Scientist: What surface of the target does this binder cover?

Colleague: A largely hydrophobic patch of two helices and the strand between them, with charged residues at its rim. The target is a response regulator from Bacteroidota, possibly just one domain of it, and the binder is a nanobody. All structures and binding outcomes here are a model's predictions, with nothing measured in an assay.

Scientist: Both chains are numbered sequentially, without an antibody scheme. The target is: MIKKLLCIDDDVTTLMLIKMVTEKASFAKEVVVAMNGKEALAYYENLLNEPASKQADYPRLIFLDLNMPVMNGWEFLEEFVRTYLPQFPDTKVVILSSSANPVDKEKAKLYPIIIGYISKPITADLLKMLVKK

The starting nanobody is: QVQLVESGGGSVQAGGSLRLSCAASGVGYKIRAMGWFRQAPGKQREFVAAIDISTGRTYYADSVKGRFTITRDNAKNTMYLQMDSLKPEDTAVYYCNALARTSPGVSGFYWGQGTQVTVSS

Structure prediction before any mutation:
């Protein structure tokens, strides 16, 4: 069971489903949400202003949607890797996509922190497979 | 913190109707979405319906589509689930759920305590 999962996705159905299947699988102690890349970056910036003990409680896993308004998943990831990853080095990312895009799949290979690329909808069986990895 | 209070549960005969309510209260929180889940005895909790507060877009499980309608009161943080053409298989404890902003840049999930719906044939 991971301590904290951050879901970055603007789709309410996906977010509610993630909450349901993560509870079913006992996947995470806490599930937190940012509804676009800009909100997610604001979370990390605010976390940098917290005491060290609170900073250490950062999400070790991110479920990242690529297609979001305001700031898309790639824009978030580029800024996260450049600006925040040095302070949160154990962070891993799983991309959640509504459809397979070969360009996005190839681009994902350029980021060592991306450990998975999964089609929506997410299921409890998919989560169990991630824990085994 | 966000507090959710469900009401409107009860017993009806098949073919009947019920309306569930979920009132959200609290200070310093912004509700982003609300929804309903249900759990029948010996079954796992399942999704029923949800509404995105900012867009008004609604979502339904296939098993309830066309029979259940989720709505909100714009003047209140209250969500309703109108349940028509009820079937015995709709018997369950119904839980309200809310996605609400809990700190800068991040939101969390909150649950009500549940309300029983019983549909007899």
């Amino acid at each position: 069971m991971i301590k904290k999962l951050l879901c970055i996705d603007d789709d309410v159905t996906t977010l509610m489903l993630i909450k349901m299947v993560t509870e079913k699988a006992s996947f995470a102690k806490e599930v937190v949400v940012a509804m676009n890349g800009k909100e997610a970056l604001a979370y990390y910036e605010n976390l940098l202003n917290e005491p060290a003990s609170k900073q250490a409680d950062y999400p070790r896993l991110i479920f990242l949607d690529l297609n979001m308004p305001v700031m898309n998943g790639w824009e978030f990831l580029e800024e996260f890797v450049r600006t925040y990853l040095p302070q949160f080095p154990d962070t891993k990312v799983v991309i959640l996509s509504s459809s397979a895009n070969p360009v996005d799949k190839e681009k994902a290979k350029l980021y060592p922190i991306i450990i998975g690329y999964i089609s929506k909808p997410i299921t409890a069986d998919l989560l169990k497979m991630l824990v085994k990895k | 913190q966000v507090q959710l209070v469900e009401s409107g549960g009860g017993s009806v005969q098949a073919g009947g109707s019920l309306r569930l309510s979920c009132a959200a209260s609290g200070v310093g929180y912004k509700i982003r979405a609300m929804g309903w889940f249900r759990q029948a005895p010996g079954k796992q909790r399942e999704f029923v319906a949800a509404i995105d507060i900012s867009t008004g877009r609604t979502y339904y499980a296939d098993s309830v589509k066309g029979r259940f309608t989720i709505t909100r009161d714009n003047a209140k943080n209250t969500m309703y689930l109108q349940m028509d053409s009820l079937k015995p298989e709709d018997t369950a404890v119904y839980y309200c759920n809310a996605l609400a902003r809990t700190s800068p840049g991040v939101s969390g999930f909150y649950w009500g305590q549940g309300t029983q719906v019983t549909v007899s044939s």

What does Ser107Ala, in the binder's CDR3, do?

Colleague: It is predicted to bind worse than the start, our running best. Position 107 keeps its backbone hydrogen bond to target Val33, and alanine adds side-chain contact there. However, among other shifts, binder Arg32 loses its salt bridge to target Glu39. Serine's hydroxyl may help the loop hold its shape.

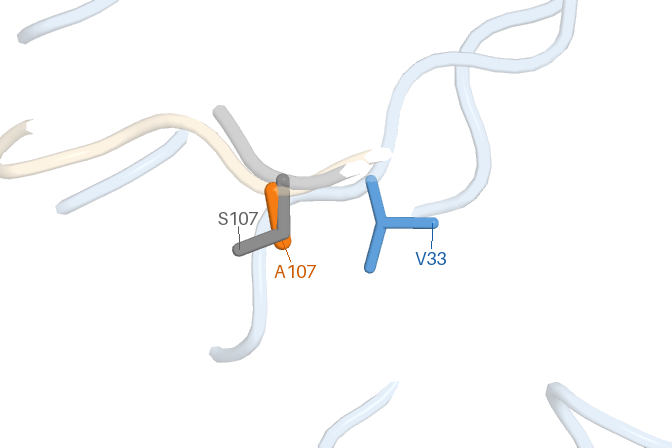
Ser107Ala beside target Val33, with the old side chain gray, the new one orange and target residues blue. Here and below, any dashes link polar atoms that lie close in one sampled model; the text goes by what most predictions agree on, which may be fewer bonds.

Scientist: And Gly105Ser, in the same loop?

Colleague: That mutant is less likely to bind, by the model. Glycine only skims the target around Ala42 and Tyr43. Serine rests against Tyr43 and hydrogen bonds to target Asn46, but binder Pro104 loses its own contact with Asn46. The loop may need glycine's small size or backbone freedom.

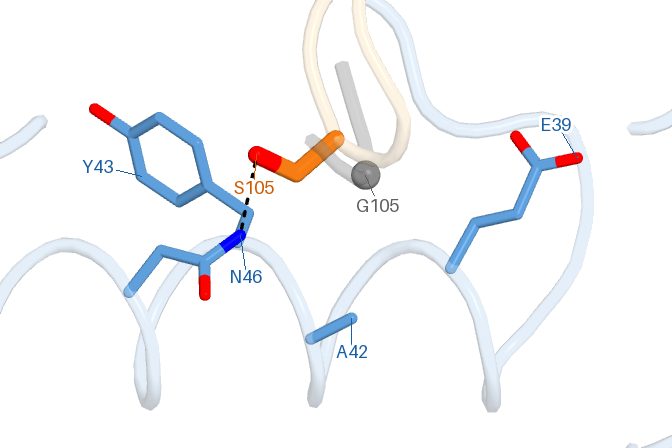
Gly105Ser with target Glu39, Ala42, Tyr43 and Asn46.

Scientist: How about Asn97Ser, at the base of CDR3?

Colleague: It is predicted to be harmless, though no help, so the running best stays. Asparagine lies against target Met16, while the shorter serine makes no lasting contact. That touch seems dispensable, perhaps because binder Phe37 and Phe109 also cover Met16.

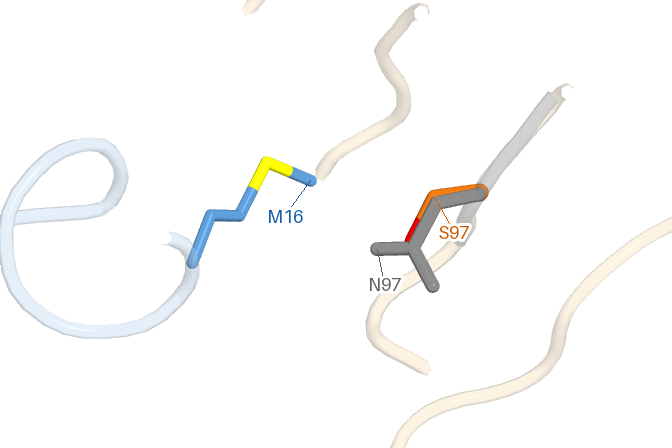
Asn97Ser with target Met16.

Scientist: What happens with Arg32Tyr in CDR1?

Colleague: Predicted binding is about the same, and arginine stays. It lies along target Met35 and forms the salt bridge with Glu39. Tyrosine gives up that bridge, keeps Met35 and reaches target Val12, while several other contacts rearrange. The ring's hydrophobic contact may offset the lost charge pair.

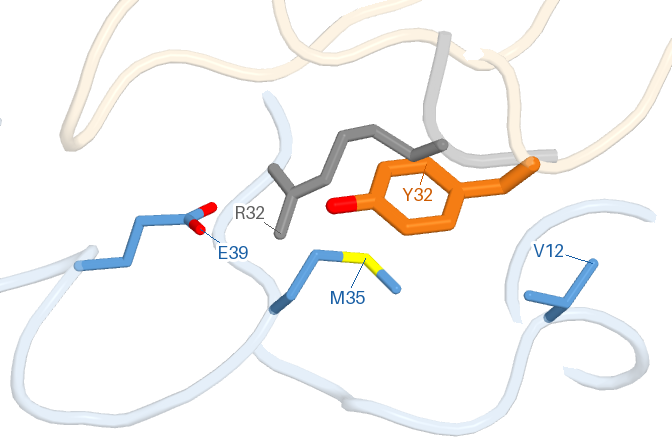
Arg32Tyr with target Val12, Met35 and Glu39.

Scientist: What about Pro104Ser in CDR3?

Colleague: The mutation is expected to reduce affinity. Proline sits against target Asn46, which serine hardly reaches. Proline also restricts the backbone, so replacing it may loosen the loop.

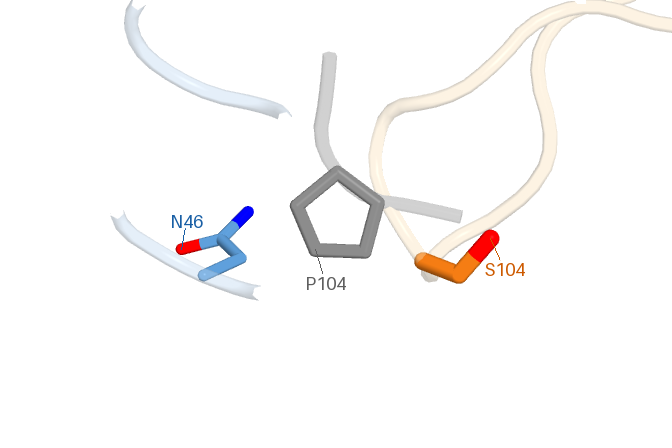
Pro104Ser with target Asn46.

Scientist: And Asp52Asn, in CDR2?

Colleague: The model sees no real change, so it isn't carried forward. Both side chains touch target Val12 and have nearly the same shape, which suggests that the negative charge matters little here.

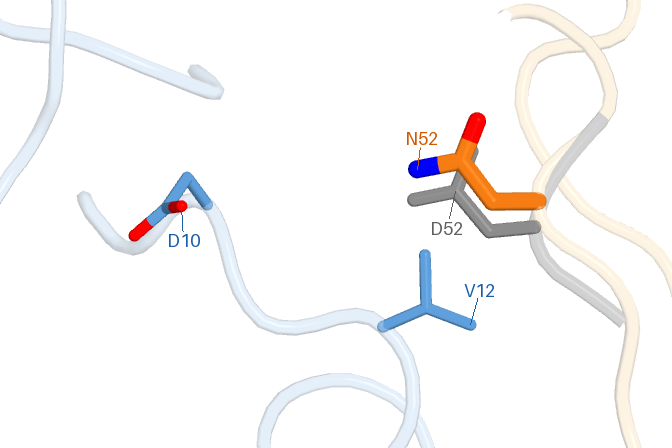
Asp52Asn with target Asp10 and Val12.

Scientist: How does Arg32Val fare?

Colleague: It is predicted to bind worse. Like tyrosine, valine contacts target Val12 and Met35 and cannot pair with Glu39. Among other shifts, binder Pro104 leaves target Asn46. Valine may be too small to make up for the salt bridge as the ring seems to.

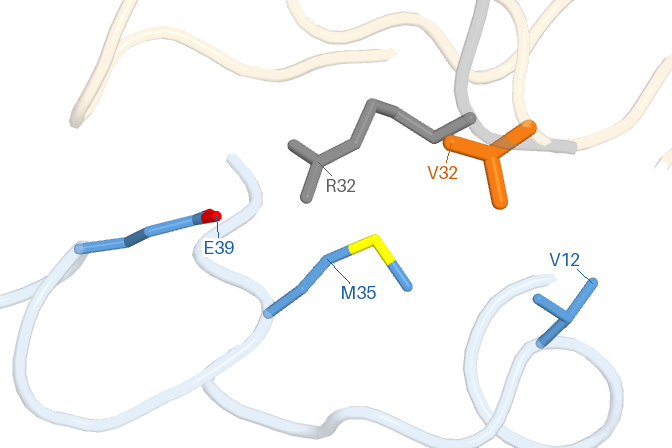
Arg32Val with target Val12, Met35 and Glu39.

Scientist: What does Ser107Leu do?

Colleague: This mutation is predicted to be harmful. Leucine retains the backbone bond to target Val33 and adds hydrophobic contact with Val33 and Met35. Yet binder Arg32 parts from target Glu39, and binder Pro104 from target Asn46. As with alanine, a nonpolar side chain here seems to cost more than it brings.

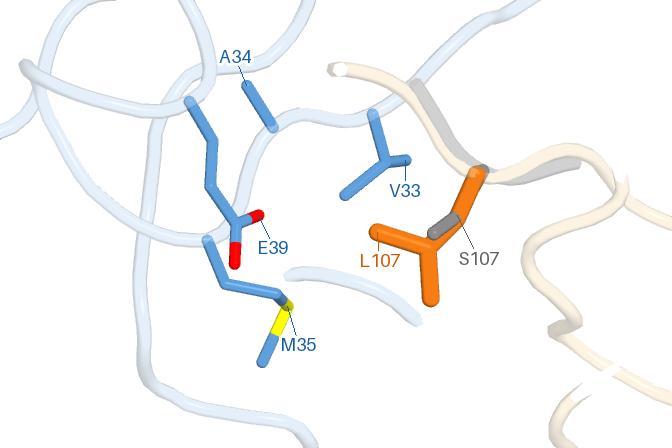
Ser107Leu with target Val33, Ala34, Met35 and Glu39.

Scientist: And Arg32Lys?

Colleague: Affinity is expected to drop. Lysine still lies on target Met35, but despite its charge it makes no salt bridge to Glu39, and the Pro104 contact with target Asn46 goes too. Position 32 may need a large side chain with a flat end, which arginine and tyrosine share.

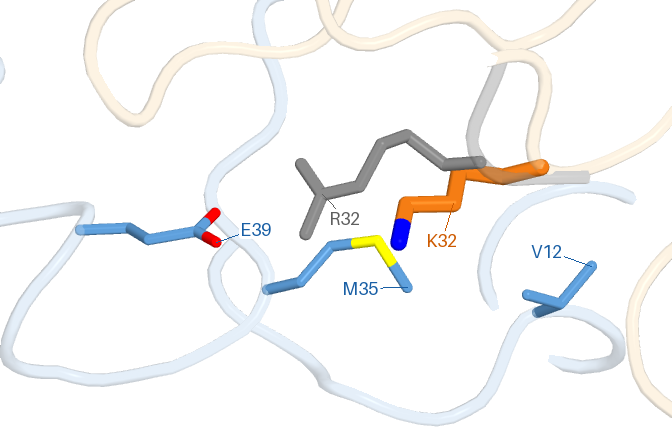
Arg32Lys with target Val12, Met35 and Glu39.

Scientist: What about Ala33Asp, next door in CDR1?

Colleague: That mutant is far less likely to bind, by the model. Alanine rests on target Val12. With aspartate the model cannot place the binder reliably, so its contacts are unknown. Burying a charge against the hydrophobic Val12 and nearby Met16 is a plausible cause.

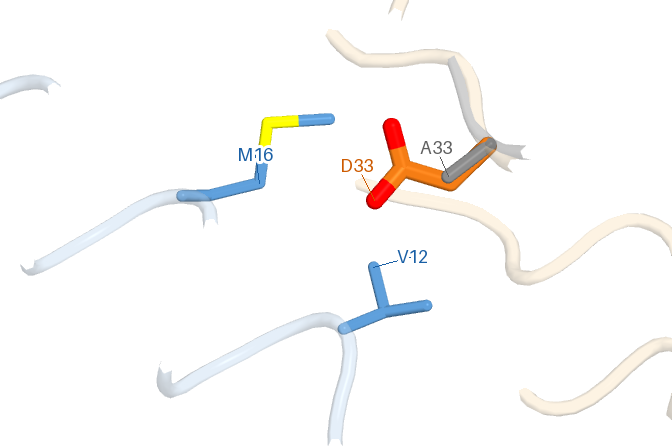
Ala33Asp, with the mutant laid onto the earlier design's pose, beside target Val12 and Met16.

Scientist: How does Leu99Ile, in CDR3, come out?

Colleague: It is predicted to bind better and becomes the running best. Leucine touches Val33 on the target's strand, whereas isoleucine meets Leu15 and Met16 on the helix. The two are equally large and both hydrophobic, so the gain probably comes from shape, with isoleucine branching closer to the backbone.

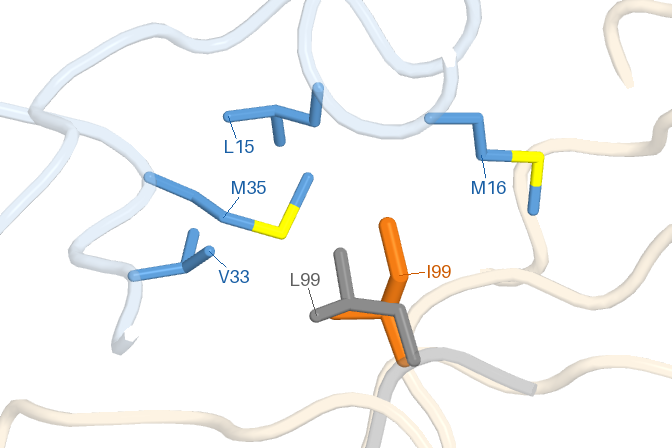
Leu99Ile with target Leu15, Met16, Val33 and Met35.

Scientist: With Ile99 in place, what does Ser107Ala do?

Colleague: It is predicted to bind worse than the running best. Alanine again keeps the backbone bond and adds contact with target Val33, but this time nothing is lost elsewhere. The contacts don't explain the result, and the broken salt bridge seen earlier is unlikely to be the whole story at this position.

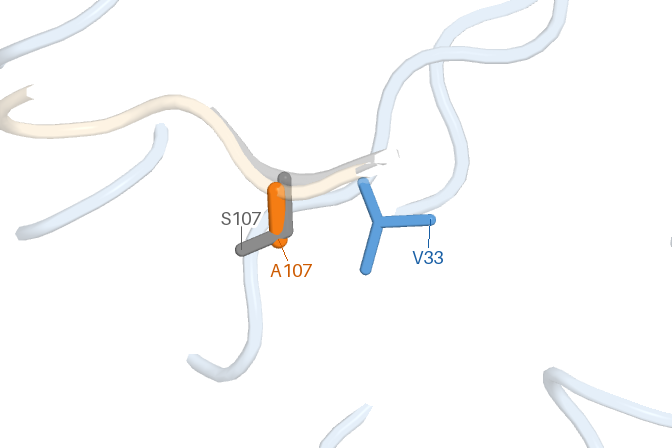
Ser107Ala in the Ile99 design, with target Val33.

Scientist: And Asp52Phe?

Colleague: It is expected to reduce affinity sharply. Phenylalanine keeps the contact with target Val12 and extends to Met35, and binder Phe47 meets target Thr13, but binder Pro104 comes off target Asn46. Since asparagine is tolerated, the likely trouble is the ring's bulk or greasiness, which may shift how the binder sits.

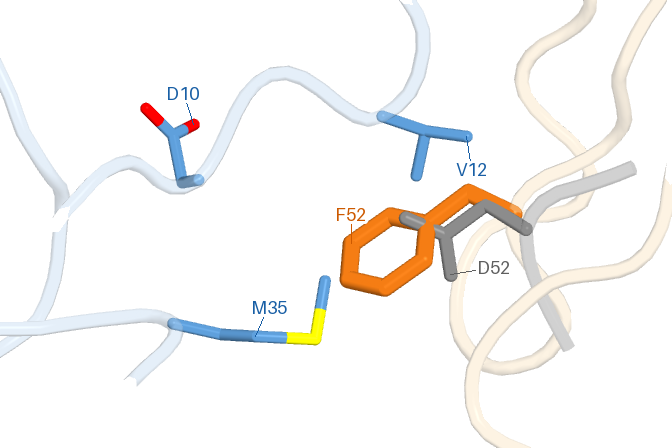
Asp52Phe with target Asp10, Val12 and Met35.

Scientist: What happens with Pro104Tyr?

Colleague: The model makes it much less likely to bind. Tyrosine only grazes target Asn46, where proline sits snugly, and binder Ser107 gains contact with target Val33. Neither a small nor a large replacement holds that edge, which points to proline's particular shape and rigidity.

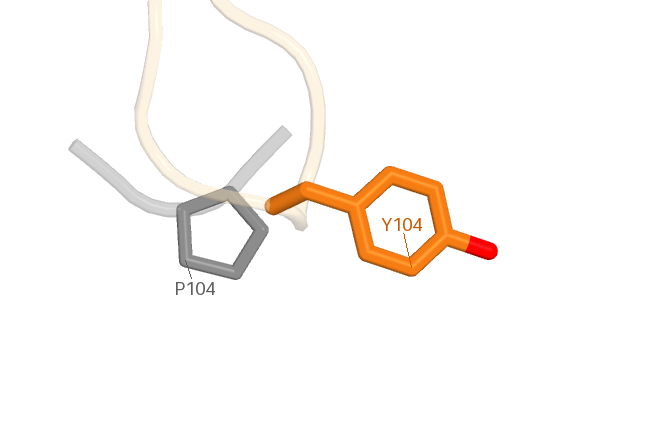
Pro104Tyr, with the old binder laid onto the new pose and no target residue close enough to be drawn.

Scientist: What about Gly35His, at the end of CDR1?

Colleague: This is predicted to be helpful, and it joins Ile99 in the running best. Glycine scarcely reaches target Met16. Histidine lies against it and hydrogen bonds to the backbone of target Val12. Binder Ile99 lets go of Met16 while Asn97 and Trp111 gain contact with it, and binder Arg45 meets target Met20. The ring probably fills a gap while satisfying a backbone polar group.

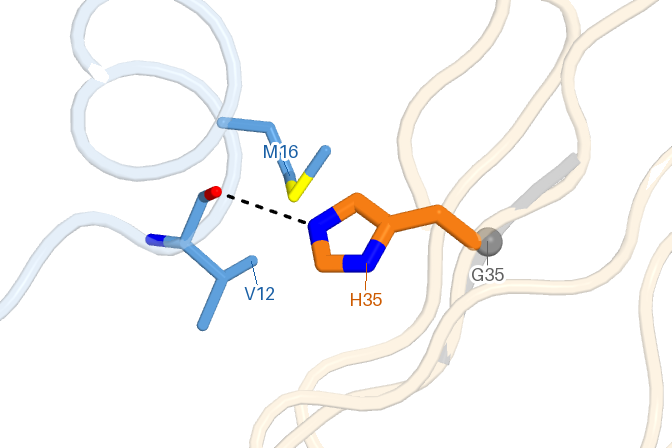
Gly35His with target Val12 and Met16.

Scientist: And Phe109Ile, in CDR3?

Colleague: It is predicted to bind far worse. Phenylalanine sits between helix and strand, against target Leu15, Met16, Lys19, Val31 and Val33. The mutant yields no trustworthy complex to inspect. Isoleucine is hydrophobic too, so the site presumably needs the ring's reach and breadth.

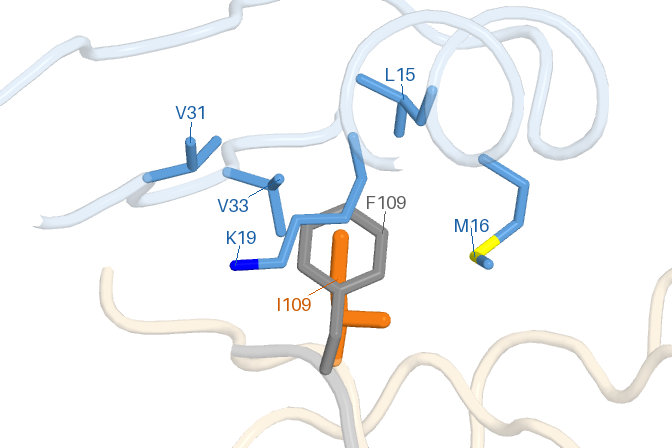
Phe109Ile with target Leu15, Met16, Lys19, Val31 and Val33.

Scientist: What does Gly105Ala do?

Colleague: It is expected to reduce affinity. Alanine presses on target Ala42 and Tyr43, which glycine only skims, and binder Ser107 gains contact with target Val33. No contact is lost, so the contacts alone don't account for it. Taken with serine, it suggests that this turn accommodates even a small side chain poorly.

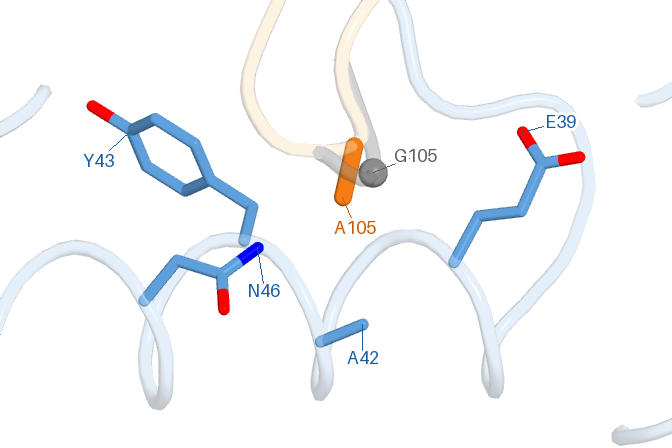
Gly105Ala with target Glu39, Ala42, Tyr43 and Asn46.

Scientist: Which design is best overall?

Colleague: The one carrying Gly35His/Leu99Ile. It is predicted to bind far better than the start, with a confidently modelled interface. Its sequence is: QVQLVESGGGSVQAGGSLRLSCAASGVGYKIRAMHWFRQAPGKQREFVAAIDISTGRTYYADSVKGRFTITRDNAKNTMYLQMDSLKPEDTAVYYCNAIARTSPGVSGFYWGQGTQVTVSS

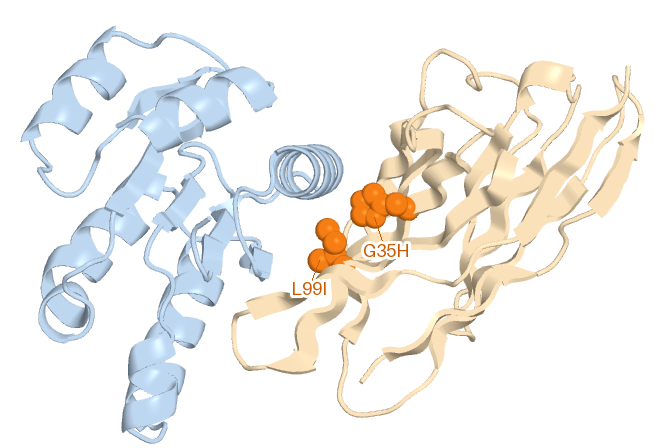
The whole final complex, with the target pale blue, the binder pale orange and the side chains of Gly35His/Leu99Ile as orange spheres.

Scientist: So what does this target want from a binder?

Colleague: The predictions favor close, well-shaped cover of the hydrophobic surface around target Val12, Leu15, Met16 and Val33. On the binder, that means aromatic Phe109 between helix and strand, branched Ile99 against Leu15, small Ala33 on Val12, and His35 covering Met16 while bonding to Val12's backbone. Framework Phe37 and Trp111 extend the cover to target Met20, though no mutant tests them.

In CDR3, the model prefers Pro104, Gly105 and Ser107, whose backbone pairs with the target's strand. At the rim, binder Arg32 and Arg101 form salt bridges with target Glu39. Tyrosine does about as well at 32, asparagine at 52 and serine at 97.

The predictions argue against aspartate at 33, a bulky ring at 52, valine or lysine at 32, nonpolar replacements at 107, and giving up Pro104, Gly105 or the ring at 109. Several of those mutants add contacts and are still predicted to bind worse, so fit appears to matter more than extra contact.